Designing a minibinder for the archaeal UPF0215 protein J4415_03865

The binder covered a patch of the archaeal UPF0215 protein J4415_03865 where strands lay beside a helix and the loop that followed it. Much of this surface was hydrophobic, with exposed backbone groups and a few charged side chains around it.

Target sequence: MQNVLLKPNFRVLAIDDGSFRPGQKQKIPLVGVIYRIDGRIEGILSQKISVDALDSTEKIIEMLSDGKFLQQVSFILLQGINFAGFNIADVKRLNSVLKKPIIIVFRKFPDMDEIRNALRKFPDREKRLALIRNAGKIRKINSIHFQFIGTDEPTAREVIKKTLMHSFLPEPIRIAHLVASGMTLGQSTRP

Starting binder, a helical protein of 64 residues: GEEEEEKERVRREVRRLIEELLAEARRRGDKSQEKIVEYFRKNVEHMSREELKELEEVARRMLS

All structures and effects on binding were computational predictions, and none was measured. A script chose the substitutions, and each mutant was built from the running best and compared with it. Residues belong to the binder unless labelled as the target's.

The first mutant, Y39→Q, replaced a helix 2 tyrosine that rested against target M183. In silico, it raised affinity and became the running best. Q39 only grazed target M183, but F40, M47 and V58 gained contacts with target I44, L185 and V179, respectively, while some others, including the E54 salt bridge, lapsed. Removing the ring may have let the binder settle differently.

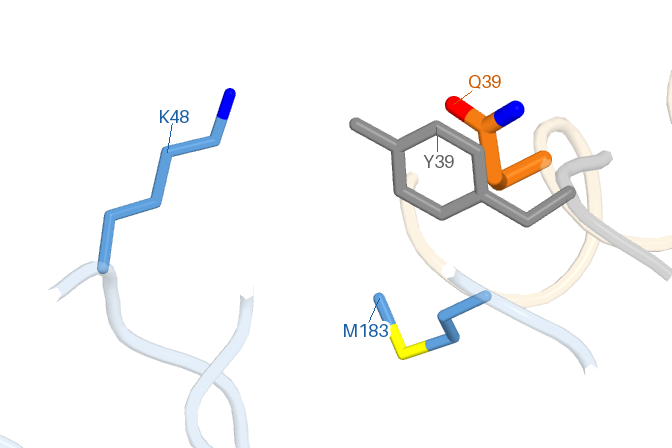
Y39→Q near target K48 and M183, with the old side chain gray, the new one orange and target residues blue. Throughout, dashed lines are the polar contacts of just the one model drawn; the text goes by what most predictions agree on, which may be fewer bonds.

F40→N/E51→Q changed a helix 2 phenylalanine touching target I44 and V179 and a helix 3 glutamate touching target L185. If tested, it should come out far behind the running best. No reliable complex emerged, plausibly because a small polar amide could not cover the hydrophobic surface under the ring.

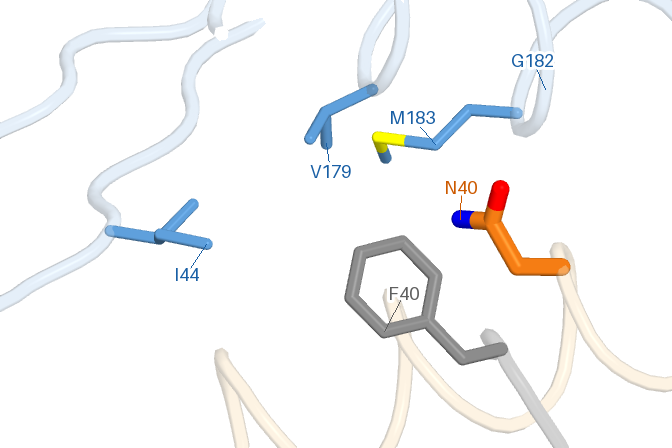
F40→N beside target I44, V179, G182 and M183.

F40→T/N43→L replaced the same ring, along with an asparagine that hydrogen-bonded to the backbone of target G182 and touched target L185. Predicted affinity fell steeply, and the binder's placement became uncertain. Lost aromatic packing or leucine's inability to make the side-chain hydrogen bond could have been responsible.

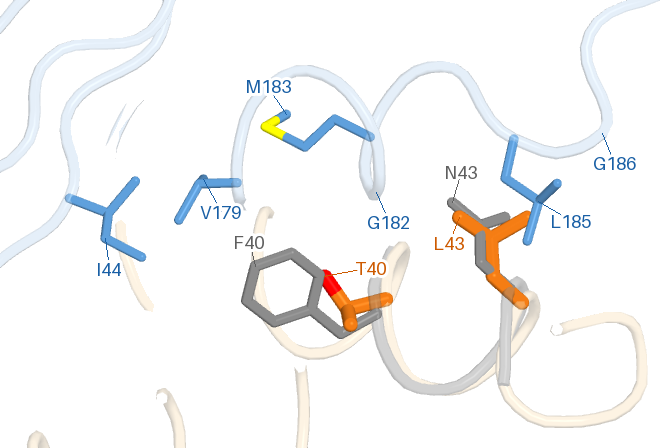
F40→T/N43→L overlaid on the earlier pose, near target I44, V179, G182 and L185.

E51→Q alone removed the charge from the side chain lying against target L185. This was a predicted improvement and was carried forward. Q51 only brushed that leucine, so added contact did not explain the gain, though a neutral group may be easier to accommodate there. The result also pointed to F40→N as the likely problem in the earlier pair.

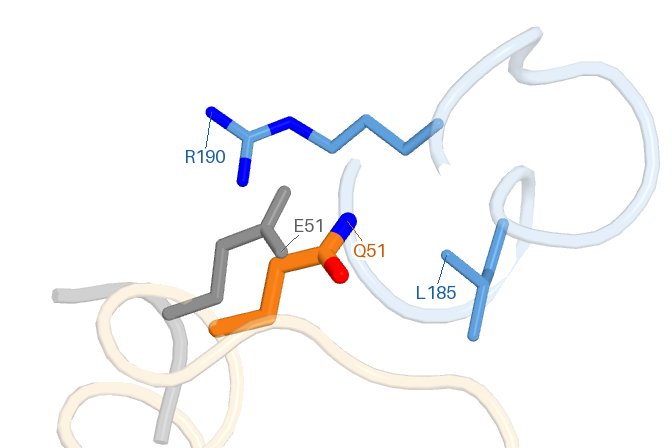
E51→Q near target L185 and R190.

H46→R altered a loop residue just within reach of target L185. The short version was likely no change in binding, and H46 stayed. Arginine skimmed target L185, G186 and T189, probably too lightly to matter.

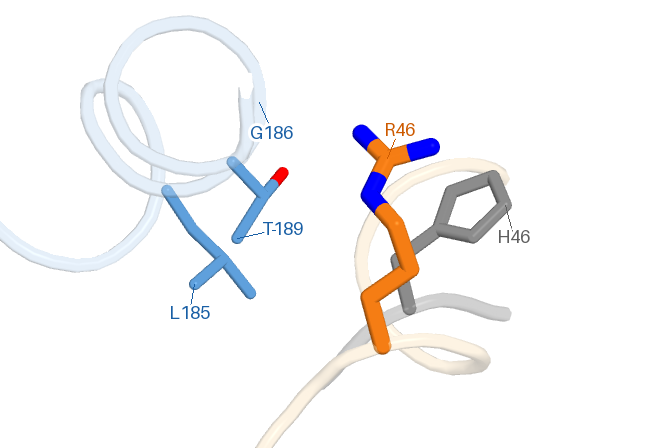
H46→R beside target L185, G186 and T189.

D30→Q/E57→A removed two acids: D30, in a loop, formed a salt bridge with target K68, and E57, on helix 3, formed one with target R174 while lying near the like-charged target E171. The modeled complex suggested looser binding, and the pair was dropped. Neither new residue held a contact. E54 regained its bridge to target R174, but apparently this did not make up for the two lost.

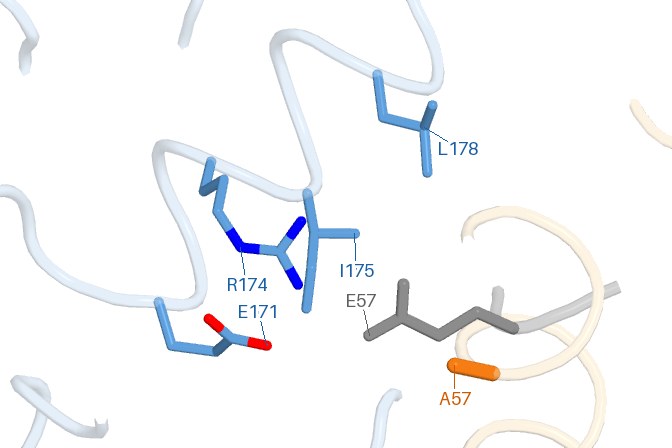
E57→A near target E171, R174, I175 and L178.

S64→Q lengthened the C-terminal residue, whose backbone hydrogen-bonded to target R40. In silico, affinity was essentially unaltered, and S64 remained. Glutamine kept the bond and leaned on that arginine, while R61 lost a hydrogen bond to target Y35, so the changes may have cancelled.

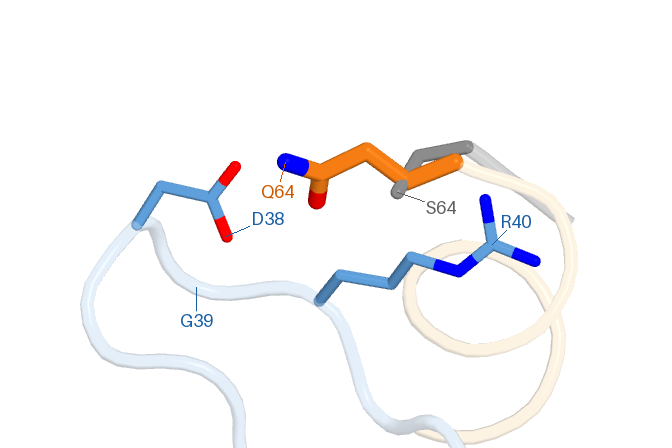
S64→Q beside target D38, G39 and R40.

S32→Q/Q33→A changed neighbors on helix 2. S32 had no lasting contact, whereas Q33 touched target G43 and hydrogen-bonded to the backbone of target I44. The pair was predicted to come out ahead and became the running best. Q32 now lay against target L45, A33 against target I44, and I36 gained target L45 and M183. Better packing along the strand probably outweighed the lost bond, although neither substitution was isolated.

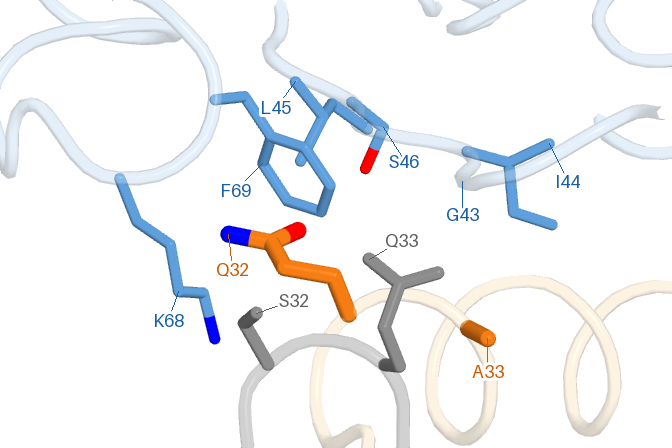
S32→Q/Q33→A near target G43, I44, L45 and S46.

K35→Y/R61→S replaced a lysine that grazed target S46 and a helix 3 arginine that hydrogen-bonded to the backbone of target G39 and formed a salt bridge with target E171, close to target R174. Computed affinity fell sharply, with no dependable binding arrangement. Serine was presumably too short to keep arginine's interactions, though the bulky tyrosine may also have contributed.

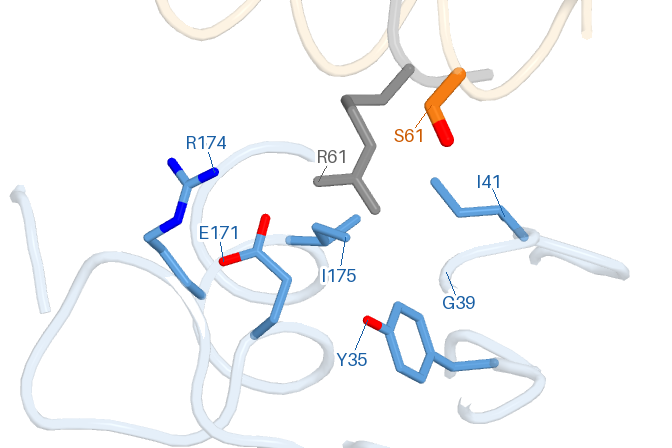
R61→S among target Y35, G39, I41, E171 and R174.

F40→W/M62→L enlarged the ring that by then covered target V179, G182 and M183, and exchanged a helix 3 methionine resting on target I41 and I44. The prediction was an improvement, and both substitutions were kept. Each new residue preserved the old contacts, W40 added a hydrogen bond to the backbone of target V179, and Q32 gained one to the backbone of target S46. Tryptophan offers a hydrophobic face plus an NH donor, which plausibly suited this site, but leucine's share could not be separated.

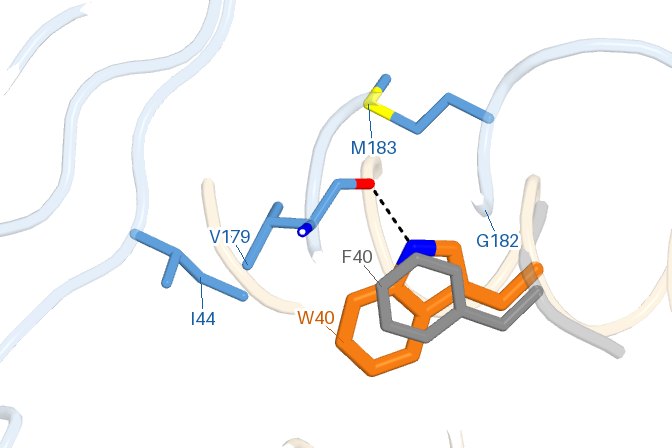
F40→W beside target I44, V179, G182 and M183.

W40→R/M47→L replaced that tryptophan and a loop methionine, both of which touched target G182. In short, binding was likely much worse, and no credible complex formed. A charge on this hydrophobic patch was the probable cause, in keeping with the other mutants lacking the ring, although M47→L remained a suspect.

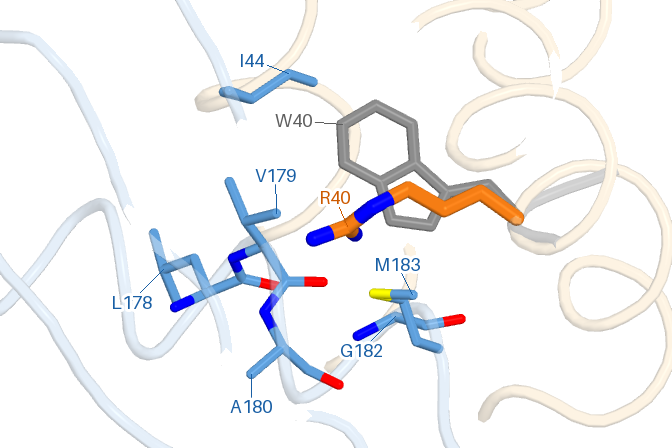
W40→R overlaid on the earlier pose, near target I44, V179, G182 and M183.

V37→I/S64→A changed a helix 2 valine with no persistent target contact and the terminal serine, now only brushing target R40. The modeled complex suggested unchanged binding, and neither was adopted. I37 still made no steady contact, and A64 formed a backbone hydrogen bond to target R40 as Q32 lost its bond to target S46, perhaps an even trade.

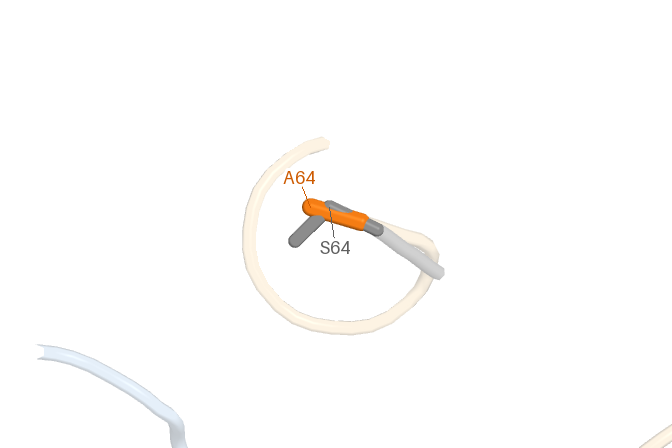
S64→A, with no target residue close enough to be drawn.

E50→R reversed the charge of a helix 3 residue that had no regular partner on the target. In silico, affinity held steady, and E50 stayed. Arginine only just reached target T189, suggesting a position too peripheral for charge to matter much.

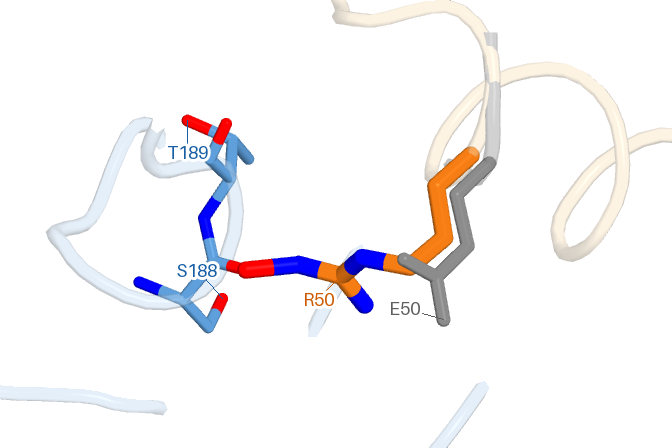
E50→R near target S188 and T189.

M47→I/E57→K changed the methionine on target G182 and the glutamate paired with target R174. In a test, it would be expected to trail the running best by a wide margin. The binder could not be placed reliably. Lysine probably turned attraction to that arginine into repulsion, while the branched isoleucine may have disturbed the loop.

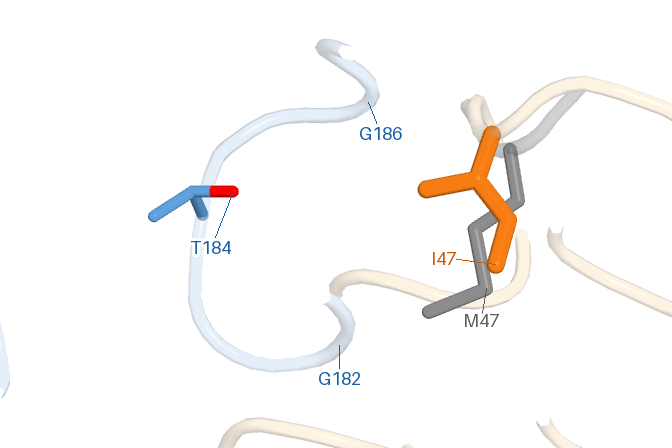
M47→I overlaid on the earlier pose, near target G182, T184 and G186.

S64→A alone removed the hydroxyl from the residue grazing target R40. Predicted affinity stayed level, so serine remained. This time alanine made no steady contact, consistent with a loosely held terminus whose side chain mattered little.

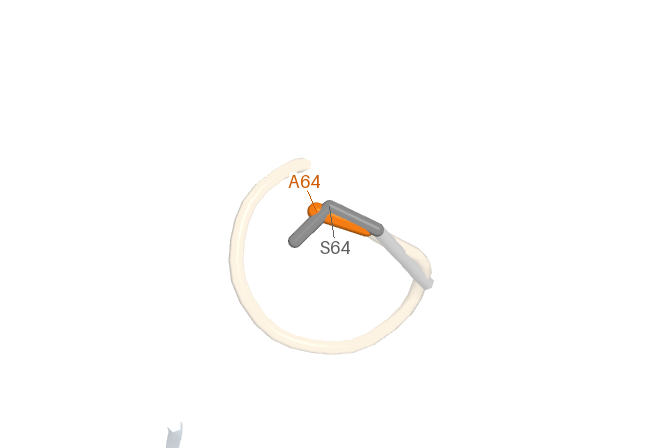
S64→A, without any target residue near enough to show.

Q32→F replaced the glutamine that lay on target L45 and hydrogen-bonded to the backbone of target S46. This was a large predicted setback, leaving no trustworthy pose. Phenylalanine could not make that bond, but earlier designs with serine or glutamine here had docked without it, so a poor fit of the rigid ring against the strand seemed the likelier reason.

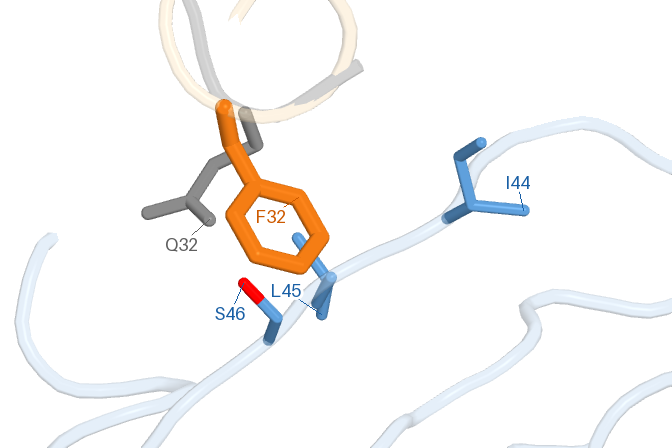
Q32→F overlaid on the earlier pose, beside target I44, L45 and S46.

E38→L/H46→R changed a helix 2 residue and a loop residue, neither then in steady contact with the target. In brief, no change in binding was expected, and the pair was set aside. L38 stayed out of the interface, R46 settled against target L185, and Q51 gained a hydrogen bond to the backbone of target S181. The contacts did not explain why these additions brought no benefit.

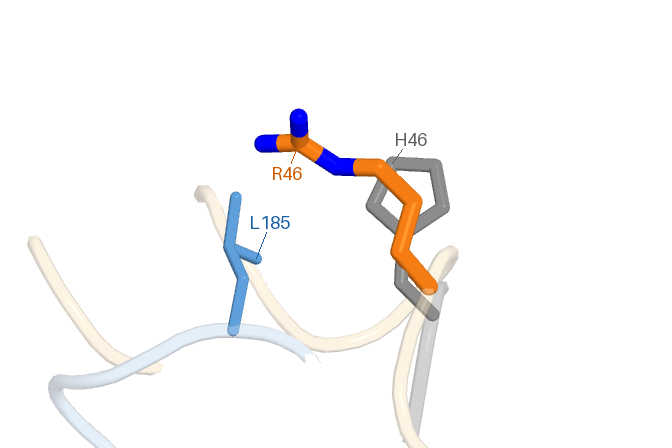
H46→R beside target L185.

The best design overall carried S32→Q/Q33→A/Y39→Q/F40→W/E51→Q/M62→L. It had a confidently modeled interface and was predicted to bind far better than the start.

Final sequence: GEEEEEKERVRREVRRLIEELLAEARRRGDKQAEKIVEQWRKNVEHMSREQLKELEEVARRLLS

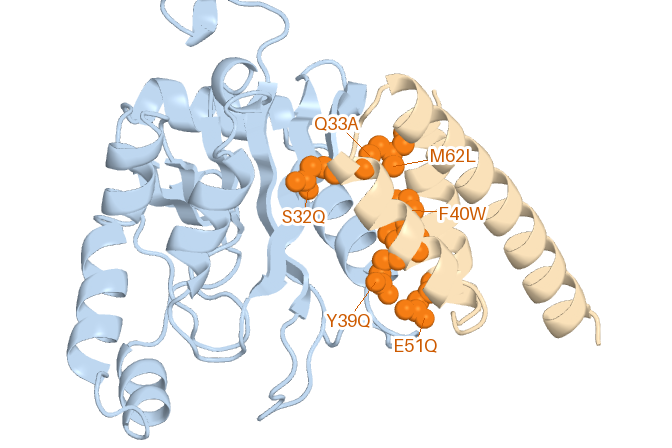
The final complex, with the target pale blue, the binder pale orange and side chains that differ from the start as orange spheres.

The predictions favored a hydrophobic center bordered by hydrogen bonds to the target's backbone. On helix 2, that meant an aromatic residue at position 40, tryptophan in the best design, over target V179, G182 and M183, with N43 bonding to the backbone nearby. Glutamine at 32, a small alanine at 33 and the aliphatic I36 lined target I44 to S46, and M47 in the loop covered target G182. On helix 3, V58 and L62 supplied aliphatic packing against target L178, I41 and I44, while acidic E57 and basic R61 matched target R174 and E171. Glutamine was preferred to tyrosine at 39 and to glutamate at 51.

The predictions argued against phenylalanine at 32 and, on the less direct evidence of paired substitutions, against small polar or charged residues at 40, losing the salt bridges, or replacing N43 or M47. The substitutions tried at 37, 38, 46, 50 and 64 made little computed difference, even when they added contacts at the rim.